Interviewer: How does a small helical binder cover a surface where greasy side chains lie among charged and polar ones? The target is an aminomethyltransferase folate-binding domain-containing protein.

Its sequence is: MPVTYAARHVLEDHISGFEATPNPHHLAILRAVSVFSVLAHQGHEADIDEALTTLEDVHVRVCGPGEWLVVSEIVAADTIARQLADLGANRASFVDQTDGRVVLQIHGPKVRAILGKCTALDLHADLFEIGQSTNCQICHVAANLARTGQDSFEIIVMRSFAGFLFDELREMGREFALTAGFA

The starting 72-residue minibinder is: GESEEEREERLFFIFEIIADILLQLGITDEEEMREAAREMLEKAGYSDEEFEELLESFYQFLRYHYGDYFRQ

Modelled complex:
Amino acid sequence: MPVTYAARHVLEDHISGFEATPNPHHLAILRAVSVFSVLAHQGHEADIDEALTTLEDVHVRVCGPGEWLVVSEIVAADTIARQLADLGANRASFVDQTDGRVVLQIHGPKVRAILGKCTALDLHADLFEIGQSTNCQICHVAANLARTGQDSFEIIVMRSFAGFLFDELREMGREFALTAGFA
Amino acid sequence: GESEEEREERLFFIFEIIADILLQLGITDEEEMREAAREMLEKAGYSDEEFEELLESFYQFLRYHYGDYFRQ
């Protein structure tokens, strides 16, 4: 039987002692989420962009030209891998980054004030629409930022940066009593 | 035009993909690592000259983010 150490989340030590009471501002850490990176080969950016729209029960996060993350809280990584393999290895490369990325969700009425302390990206609601995503720097860390609702955002960050980013976001949210917890 | 920041973000994205491939395949041999990086950068549209210019940056990326796994 495998040793259970492999199931430990990278942020478990960072969250200890901060688990939430109810609060309108919250930073959630997702555990049960699949993440794949997709890189279109040169000349196939539009083909892959269109093909990605055919995937079911996933969210496609734009990272840059020919670069996406495919994220799902519902679909298992094996299923996503099979769907991506059907796109053709000669048009795109894709990698299961589920263990290499951390997905955070942050929400609250003042969420843009919290994020605005950490990013130069203009998060004004008329300029950054629900469903929109982009790569940017958050607290000097490269991340993907998506707006998922009226006052909610999702952040995908490399595992090696996740502890720093998580701690910075909690510090930036202290004036709003930001809580944090596993989702 | 691609800004310098956009170029660095694209390279970071590609380097992450290469690193994950190396980890999943258990590749630690320097020549195999170099060839994997060359193939991925070529697929992404970089010339052999650009690859040679980026190789040290890629190795610095691996050392910084993946520690000793990719040493040597």

Designer: It has to bury the hydrophobic groups while leaving the polar ones with partners or water. All structures and binding effects here are predicted, not measured. Each design is compared with the template, meaning the best design so far.

Interviewer: What happens with Phe13 to Leu, in the binder's first helix?

Designer: It is predicted to bind more weakly. Phe13 rests against the target's Ser37, Val38, Leu39, Cys63 and Glu67, whereas the leucine design cannot be placed reliably. Leucine may be too small to replace the ring.

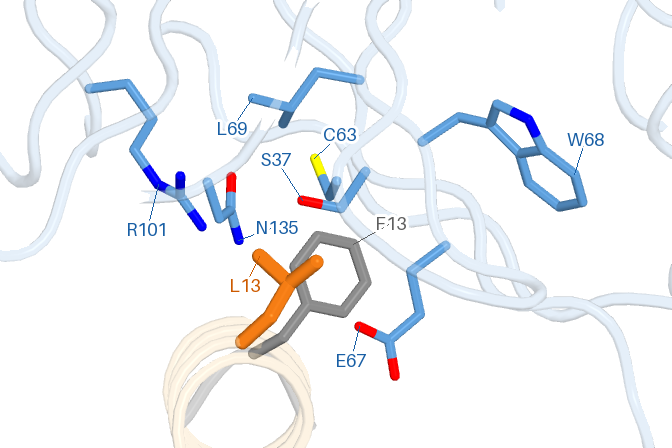
Phe13 to Leu, with the old side chain gray, the new one orange, and target residues including Ser37, Cys63 and Glu67 blue. These views use one predicted model apiece and draw its polar contacts as dashes; a bond that most other predictions lack is treated as absent in the text.

Interviewer: And Phe12 to Ile in the first helix, with Tyr66 to Trp in the third?

Designer: The pair is predicted to be tolerated, without gain, so the template stays. Phe12 lies against target Ala142, Met158 and Phe161, while isoleucine only grazes Met158. Trp66 gives up tyrosine's contact with Met158. These contacts appear dispensable here.

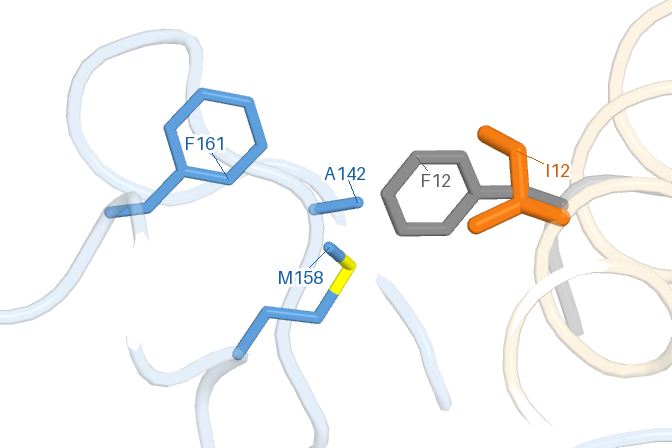
Phe12 to Ile, with target Ala142, Met158 and Phe161.

Interviewer: What about Phe13 to Met?

Designer: That is predicted to destabilize the complex. Methionine keeps target Cys63 and Glu67 and reaches Leu69, but leaves Ser37, Val38 and Leu39. The binder's Arg10, Asp20 and Ile21 also lose contacts, suggesting that the ring helps seat the whole helix.

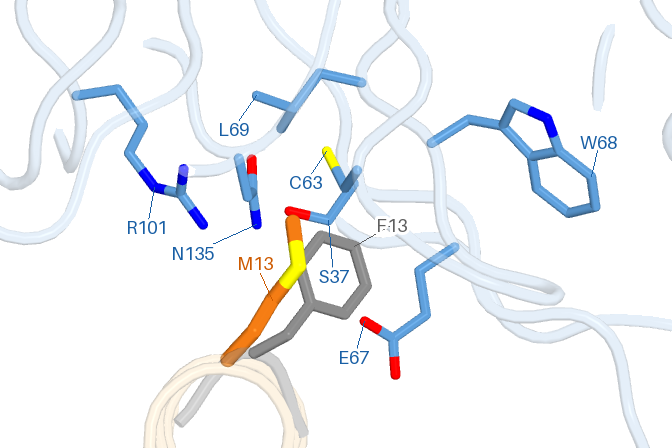
Phe13 to Met, with target Ser37, Cys63, Glu67 and Leu69.

Interviewer: How does Arg10 to Trp fare, in the same helix?

Designer: It is predicted to be very damaging. Arg10 forms a salt bridge with target Glu67 and a hydrogen bond to the backbone of Pro65. Tryptophan lacks the charge, which may explain why no dependable binding arrangement emerges.

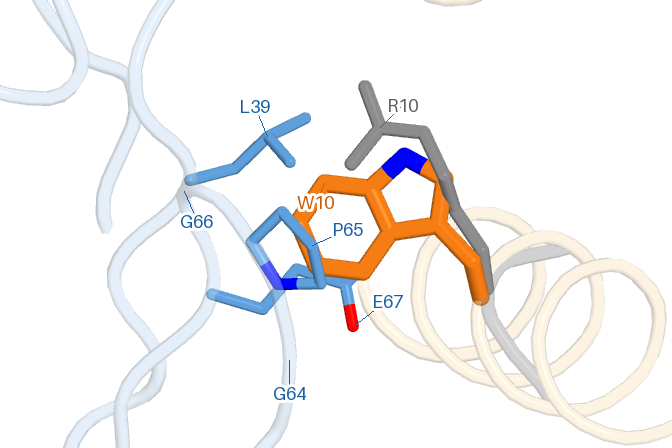
Arg10 to Trp, overlaid on the template near target Pro65 and Glu67.

Interviewer: And Ile17 to Glu, further along that helix?

Designer: Binding is predicted to be much weaker. Ile17 sits on the target's strands at Ser37, Leu39 and Val95, and the glutamate design finds no convincing fit. Burying a charge on this largely hydrophobic patch is probably costly.

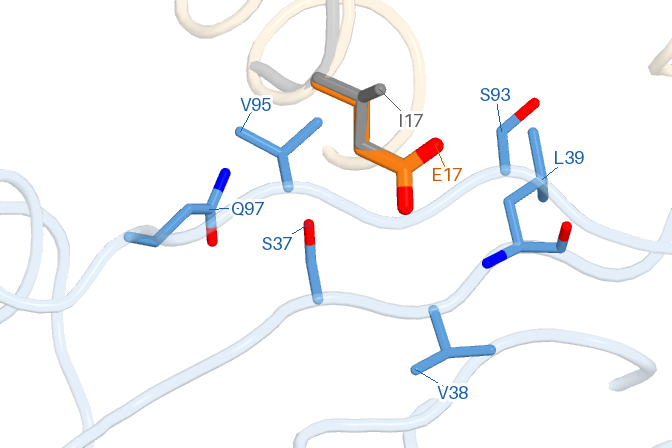
Ile17 to Glu, overlaid on the template near target Ser37, Leu39 and Val95.

Interviewer: What of Glu16 to Asn in the first helix, with Lys43 to Gly in the second?

Designer: Together they are predicted to be very harmful. Glu16 pairs with target Arg101 and touches Met158, while Lys43 leans on target His41 and makes a backbone hydrogen bond with Gln42. The new design has no reliable placement. Lost charge pairing or glycine's flexibility could be responsible, but the effects cannot be separated.

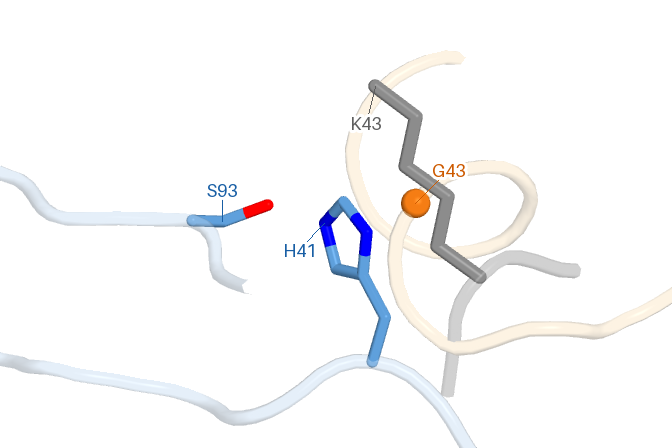
Lys43 to Gly, with target His41 and Ser93.

Interviewer: What does Tyr64 to Ile do in the third helix?

Designer: It is predicted to be harmless, though it is not carried forward. Tyrosine touches target Phe161 and isoleucine makes no lasting contact, so that interaction seems to add little.

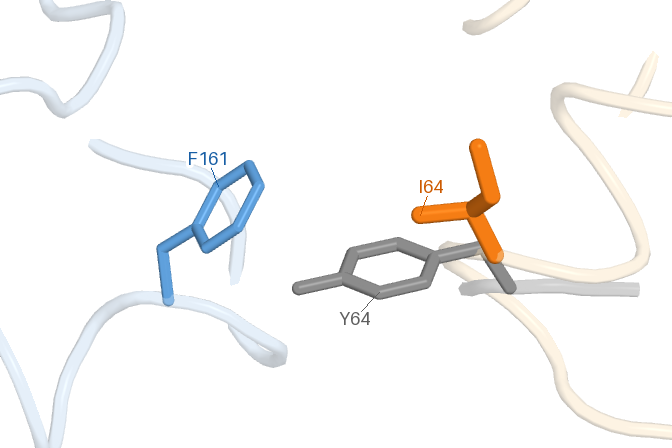
Tyr64 to Ile, with target Phe161.

Interviewer: And Lys43 to Leu?

Designer: This replacement is predicted to be tolerated, leaving the template unchanged. Leucine preserves both the packing against target His41 and the backbone bond to Gln42. Neither appears to need lysine's charge.

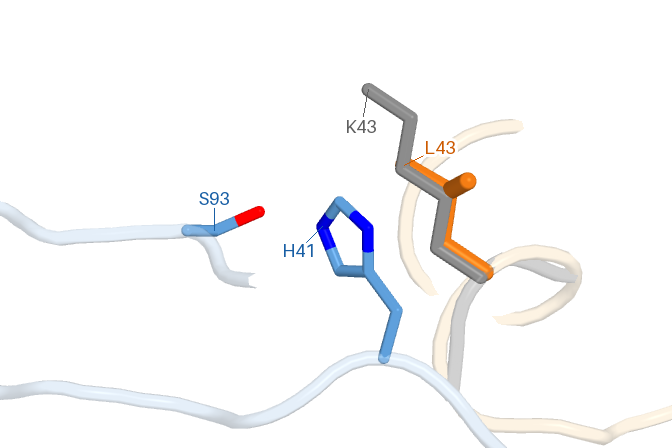
Lys43 to Leu, with target His41 and Ser93.

Interviewer: How about Asp20 to Thr in the first helix, with His65 to Val in the third?

Designer: They are predicted to destabilize the complex greatly. Asp20 touches target Val95 and hydrogen-bonds to Gln97; His65 lies against target Met158 and Phe161 and hydrogen-bonds to Ser160. No trustworthy arrangement remains. Both new residues branch close to the backbone, which helices tend to disfavor, but neither can be singled out.

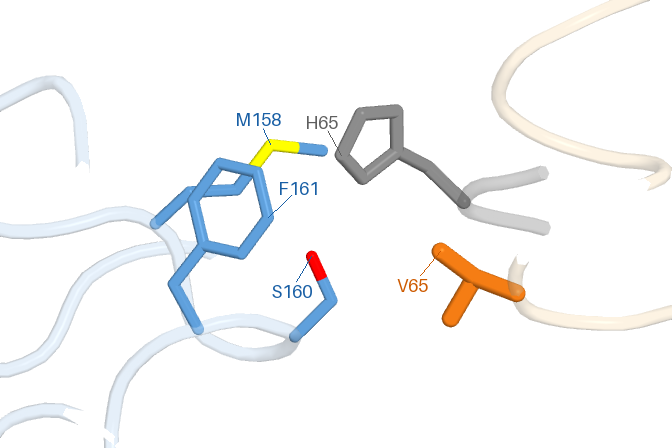
His65 to Val, overlaid on the template near target Met158, Ser160 and Phe161.

Interviewer: What happens with Arg10 to Glu?

Designer: The design is predicted to bind far more weakly. A negative charge replaces the positive partner of target Glu67, and the binder's position becomes uncertain. As with tryptophan, losing the salt bridge is a likely cause, perhaps with repulsion added.

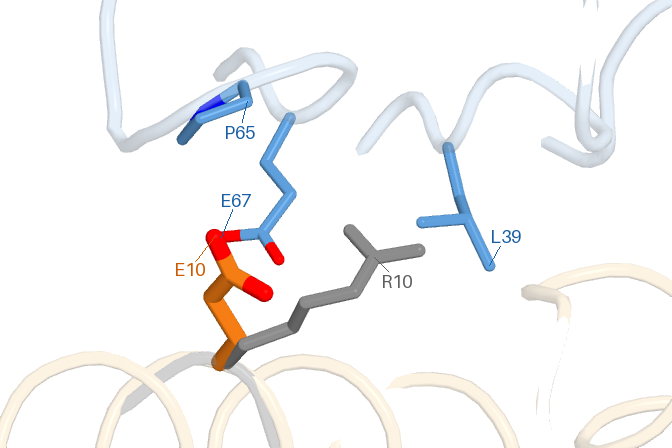
Arg10 to Glu, overlaid on the template near target Leu39, Pro65 and Glu67.

Interviewer: And Phe13 to Ser together with His65 to Tyr?

Designer: That combination is predicted to be highly damaging. It yields no clear binding arrangement from which to read new contacts. Losing the Phe13 ring is a plausible cause, given the leucine and methionine designs, but tyrosine's share is unknown.

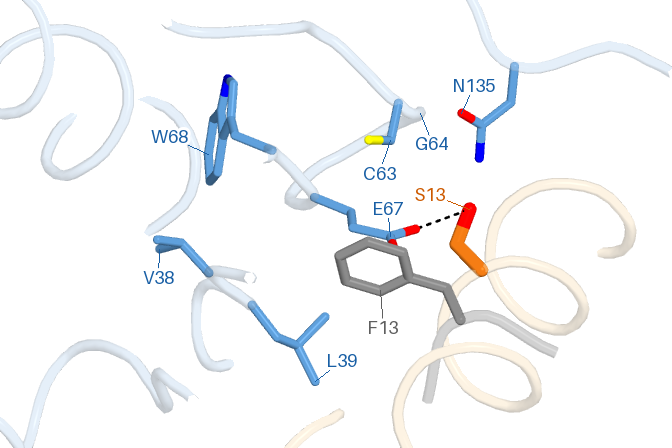
Phe13 to Ser, with target Val38, Leu39, Cys63 and Glu67.

Interviewer: What about Ile17 to Phe?

Designer: It is predicted to bind much more tightly, and becomes the template. Phenylalanine keeps isoleucine's contacts with target Ser37, Leu39 and Val95 and adds Val38, Ser93 and Phe94. The broad, uncharged ring seems to cover these strands more completely.

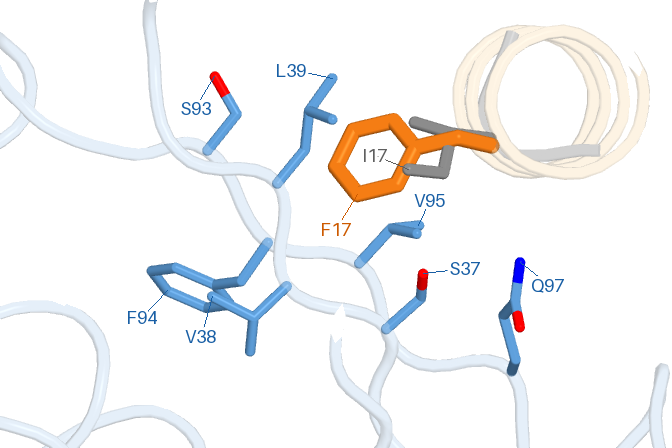
Ile17 to Phe, with target Ser37, Val38, Leu39, Ser93, Phe94 and Val95.

Interviewer: On that template, what do Met40 to Gly and Ala44 to Ser do in the second helix?

Designer: They are predicted to be very harmful. Met40 rests on target Leu39 and Ser93, and Ala44 brushes Leu39 and Gln42. Afterwards the binder sits differently, with Gly40 grazing target Ala120 and Ser44 hydrogen-bonding to the backbone of Asp122. Lost packing or a less stable helix may underlie the shift.

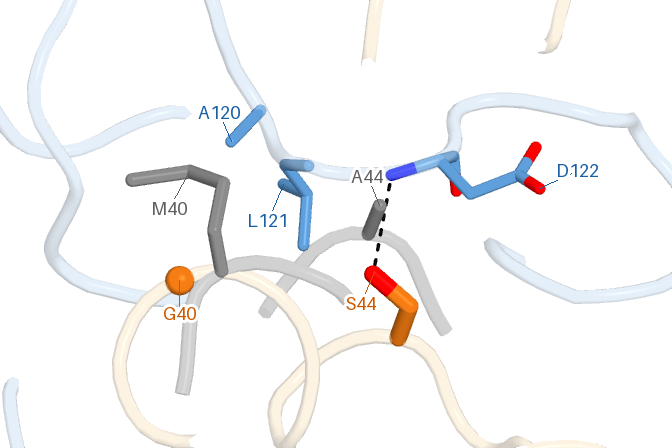
Met40 to Gly and Ala44 to Ser, with the template overlaid, near target Ala120, Leu121 and Asp122.

Interviewer: And Lys43 to Gln, with Phe61 to Ala in the third helix?

Designer: Much weaker binding is predicted. In the template, Lys43 meets target His41 and Gln42, and Phe61 meets Met158; this design cannot be positioned with confidence. Since position 43 accepts leucine, removing the Phe61 ring is the likelier cause, though no design isolates it.

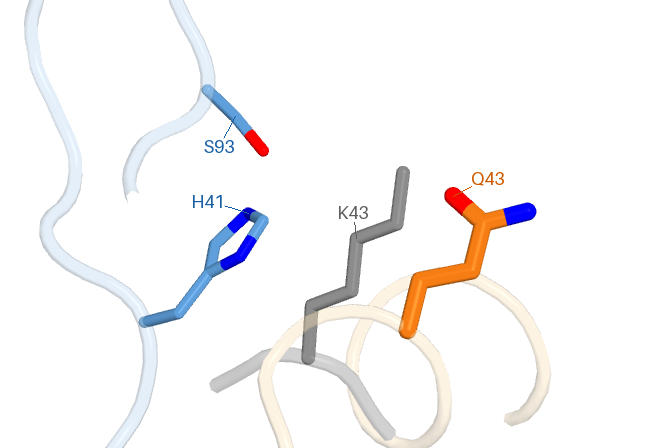
Lys43 to Gln, with target His41 and Ser93.

Interviewer: How does Gln24 to Asp fare in the first helix?

Designer: It is predicted to be harmless, and the template keeps glutamine. The shorter aspartate loses the hydrogen bond to the backbone of target Asp96 and only skims Val95, so that bond looks optional.

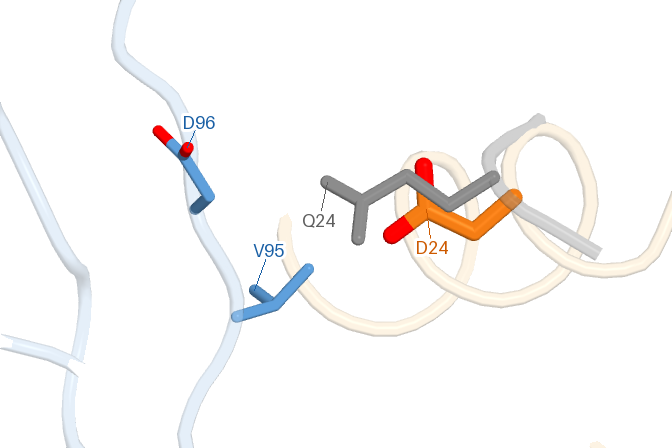
Gln24 to Asp, with target Val95 and Asp96.

Interviewer: What about Glu16 to Ile?

Designer: That is predicted to destabilize the complex severely. The salt bridge to target Arg101 and the packing on Met158 disappear, and binder Phe61 also loses Met158. Isoleucine finds no steady partner, suggesting that this position needs a polar group facing the arginine.

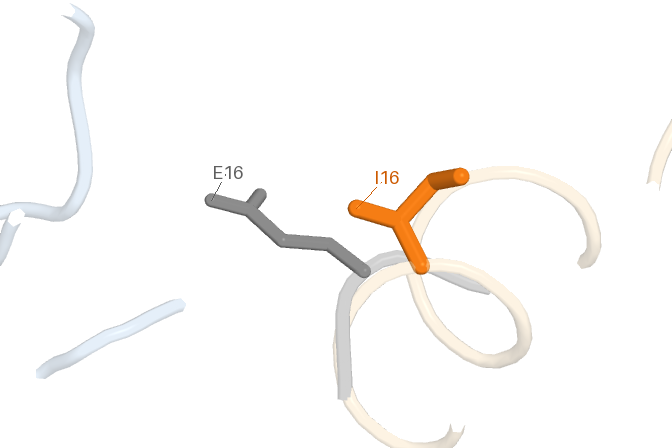
Glu16 to Ile, with the template overlaid.

Interviewer: And Glu9 to Leu in the first helix, with His65 to Tyr?

Designer: The pair is predicted to be highly advantageous, and both enter the template. Glu9 has no stable target contact, whereas leucine lies against Asn135, Cys136 and Ala142. Tyr65 keeps target Met158 and Phe161 but drops the hydrogen bond to Ser160. Binder Phe13 trades target Leu39 and Cys63 for Arg101, Asn135 and Ala142, and Arg10 loses its packing on Glu67 while keeping the salt bridge. Added hydrophobic coverage may explain the gain, but neither replacement can take sole credit.

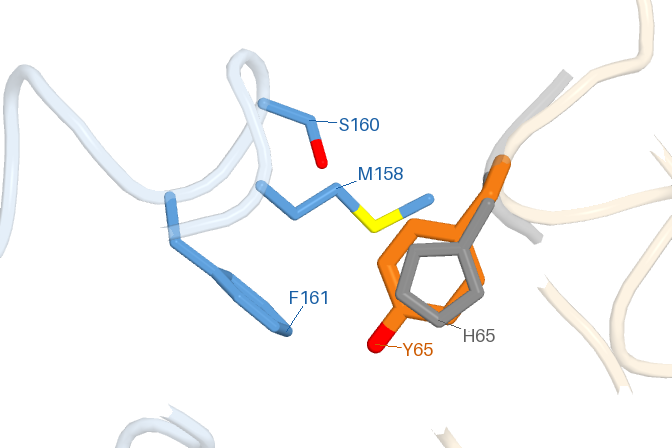
His65 to Tyr, with target Met158, Ser160 and Phe161.

Interviewer: What happens with Glu16 to Asn and Ile21 to Lys, both in the first helix?

Designer: They are predicted to be tolerated, so the template stands. Asn16 replaces the salt bridge to target Arg101 with a hydrogen bond. Lys21 keeps isoleucine's contact with target Val95 and adds a hydrogen bond to the backbone of Phe94. Binder Phe13 shifts toward target Cys63, Glu67 and Trp68, and Leu9 loses Asn135. The new polar bonds may offset the losses.

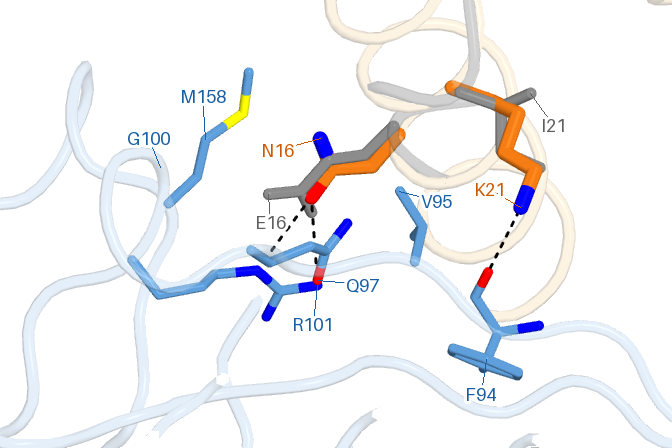
Glu16 to Asn and Ile21 to Lys, with target Phe94, Val95, Arg101 and Met158.

Interviewer: Which design is best overall?

Designer: The one carrying Glu9 to Leu, Ile17 to Phe and His65 to Tyr. It is predicted to bind far more tightly than the start, with a confidently modelled interface.

Its sequence is: GESEEERELRLFFIFEFIADILLQLGITDEEEMREAAREMLEKAGYSDEEFEELLESFYQFLRYYYGDYFRQ

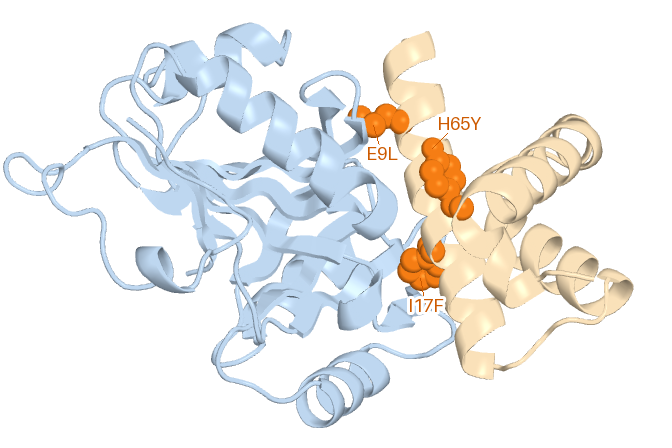
The whole complex, with the target pale blue, the binder pale orange, and binder Leu9, Phe17 and Tyr65 as orange spheres.

Interviewer: So what does this target want from a binder?

Designer: The predictions favor an interface carried by the first helix, with aromatic rings at binder positions 13 and 17, the latter covering the target strands around Leu39 and Val95. They favor arginine at 10 facing target Glu67, and a polar partner for target Arg101 at 16: glutamate, or asparagine when accompanied by Lys21. Leucine at 9 and tyrosine at 65 are favored as a pair, while positions 12, 24, 43, 64 and 66 show some freedom.

They disfavor removing the ring at 13, placing an acid at 10 or 17, and putting a hydrophobic residue at 10 or 16. Paired replacements also suggest caution over glycine in the second helix, stripping back Met40 or Phe61, and combining short branched side chains at 20 and 65.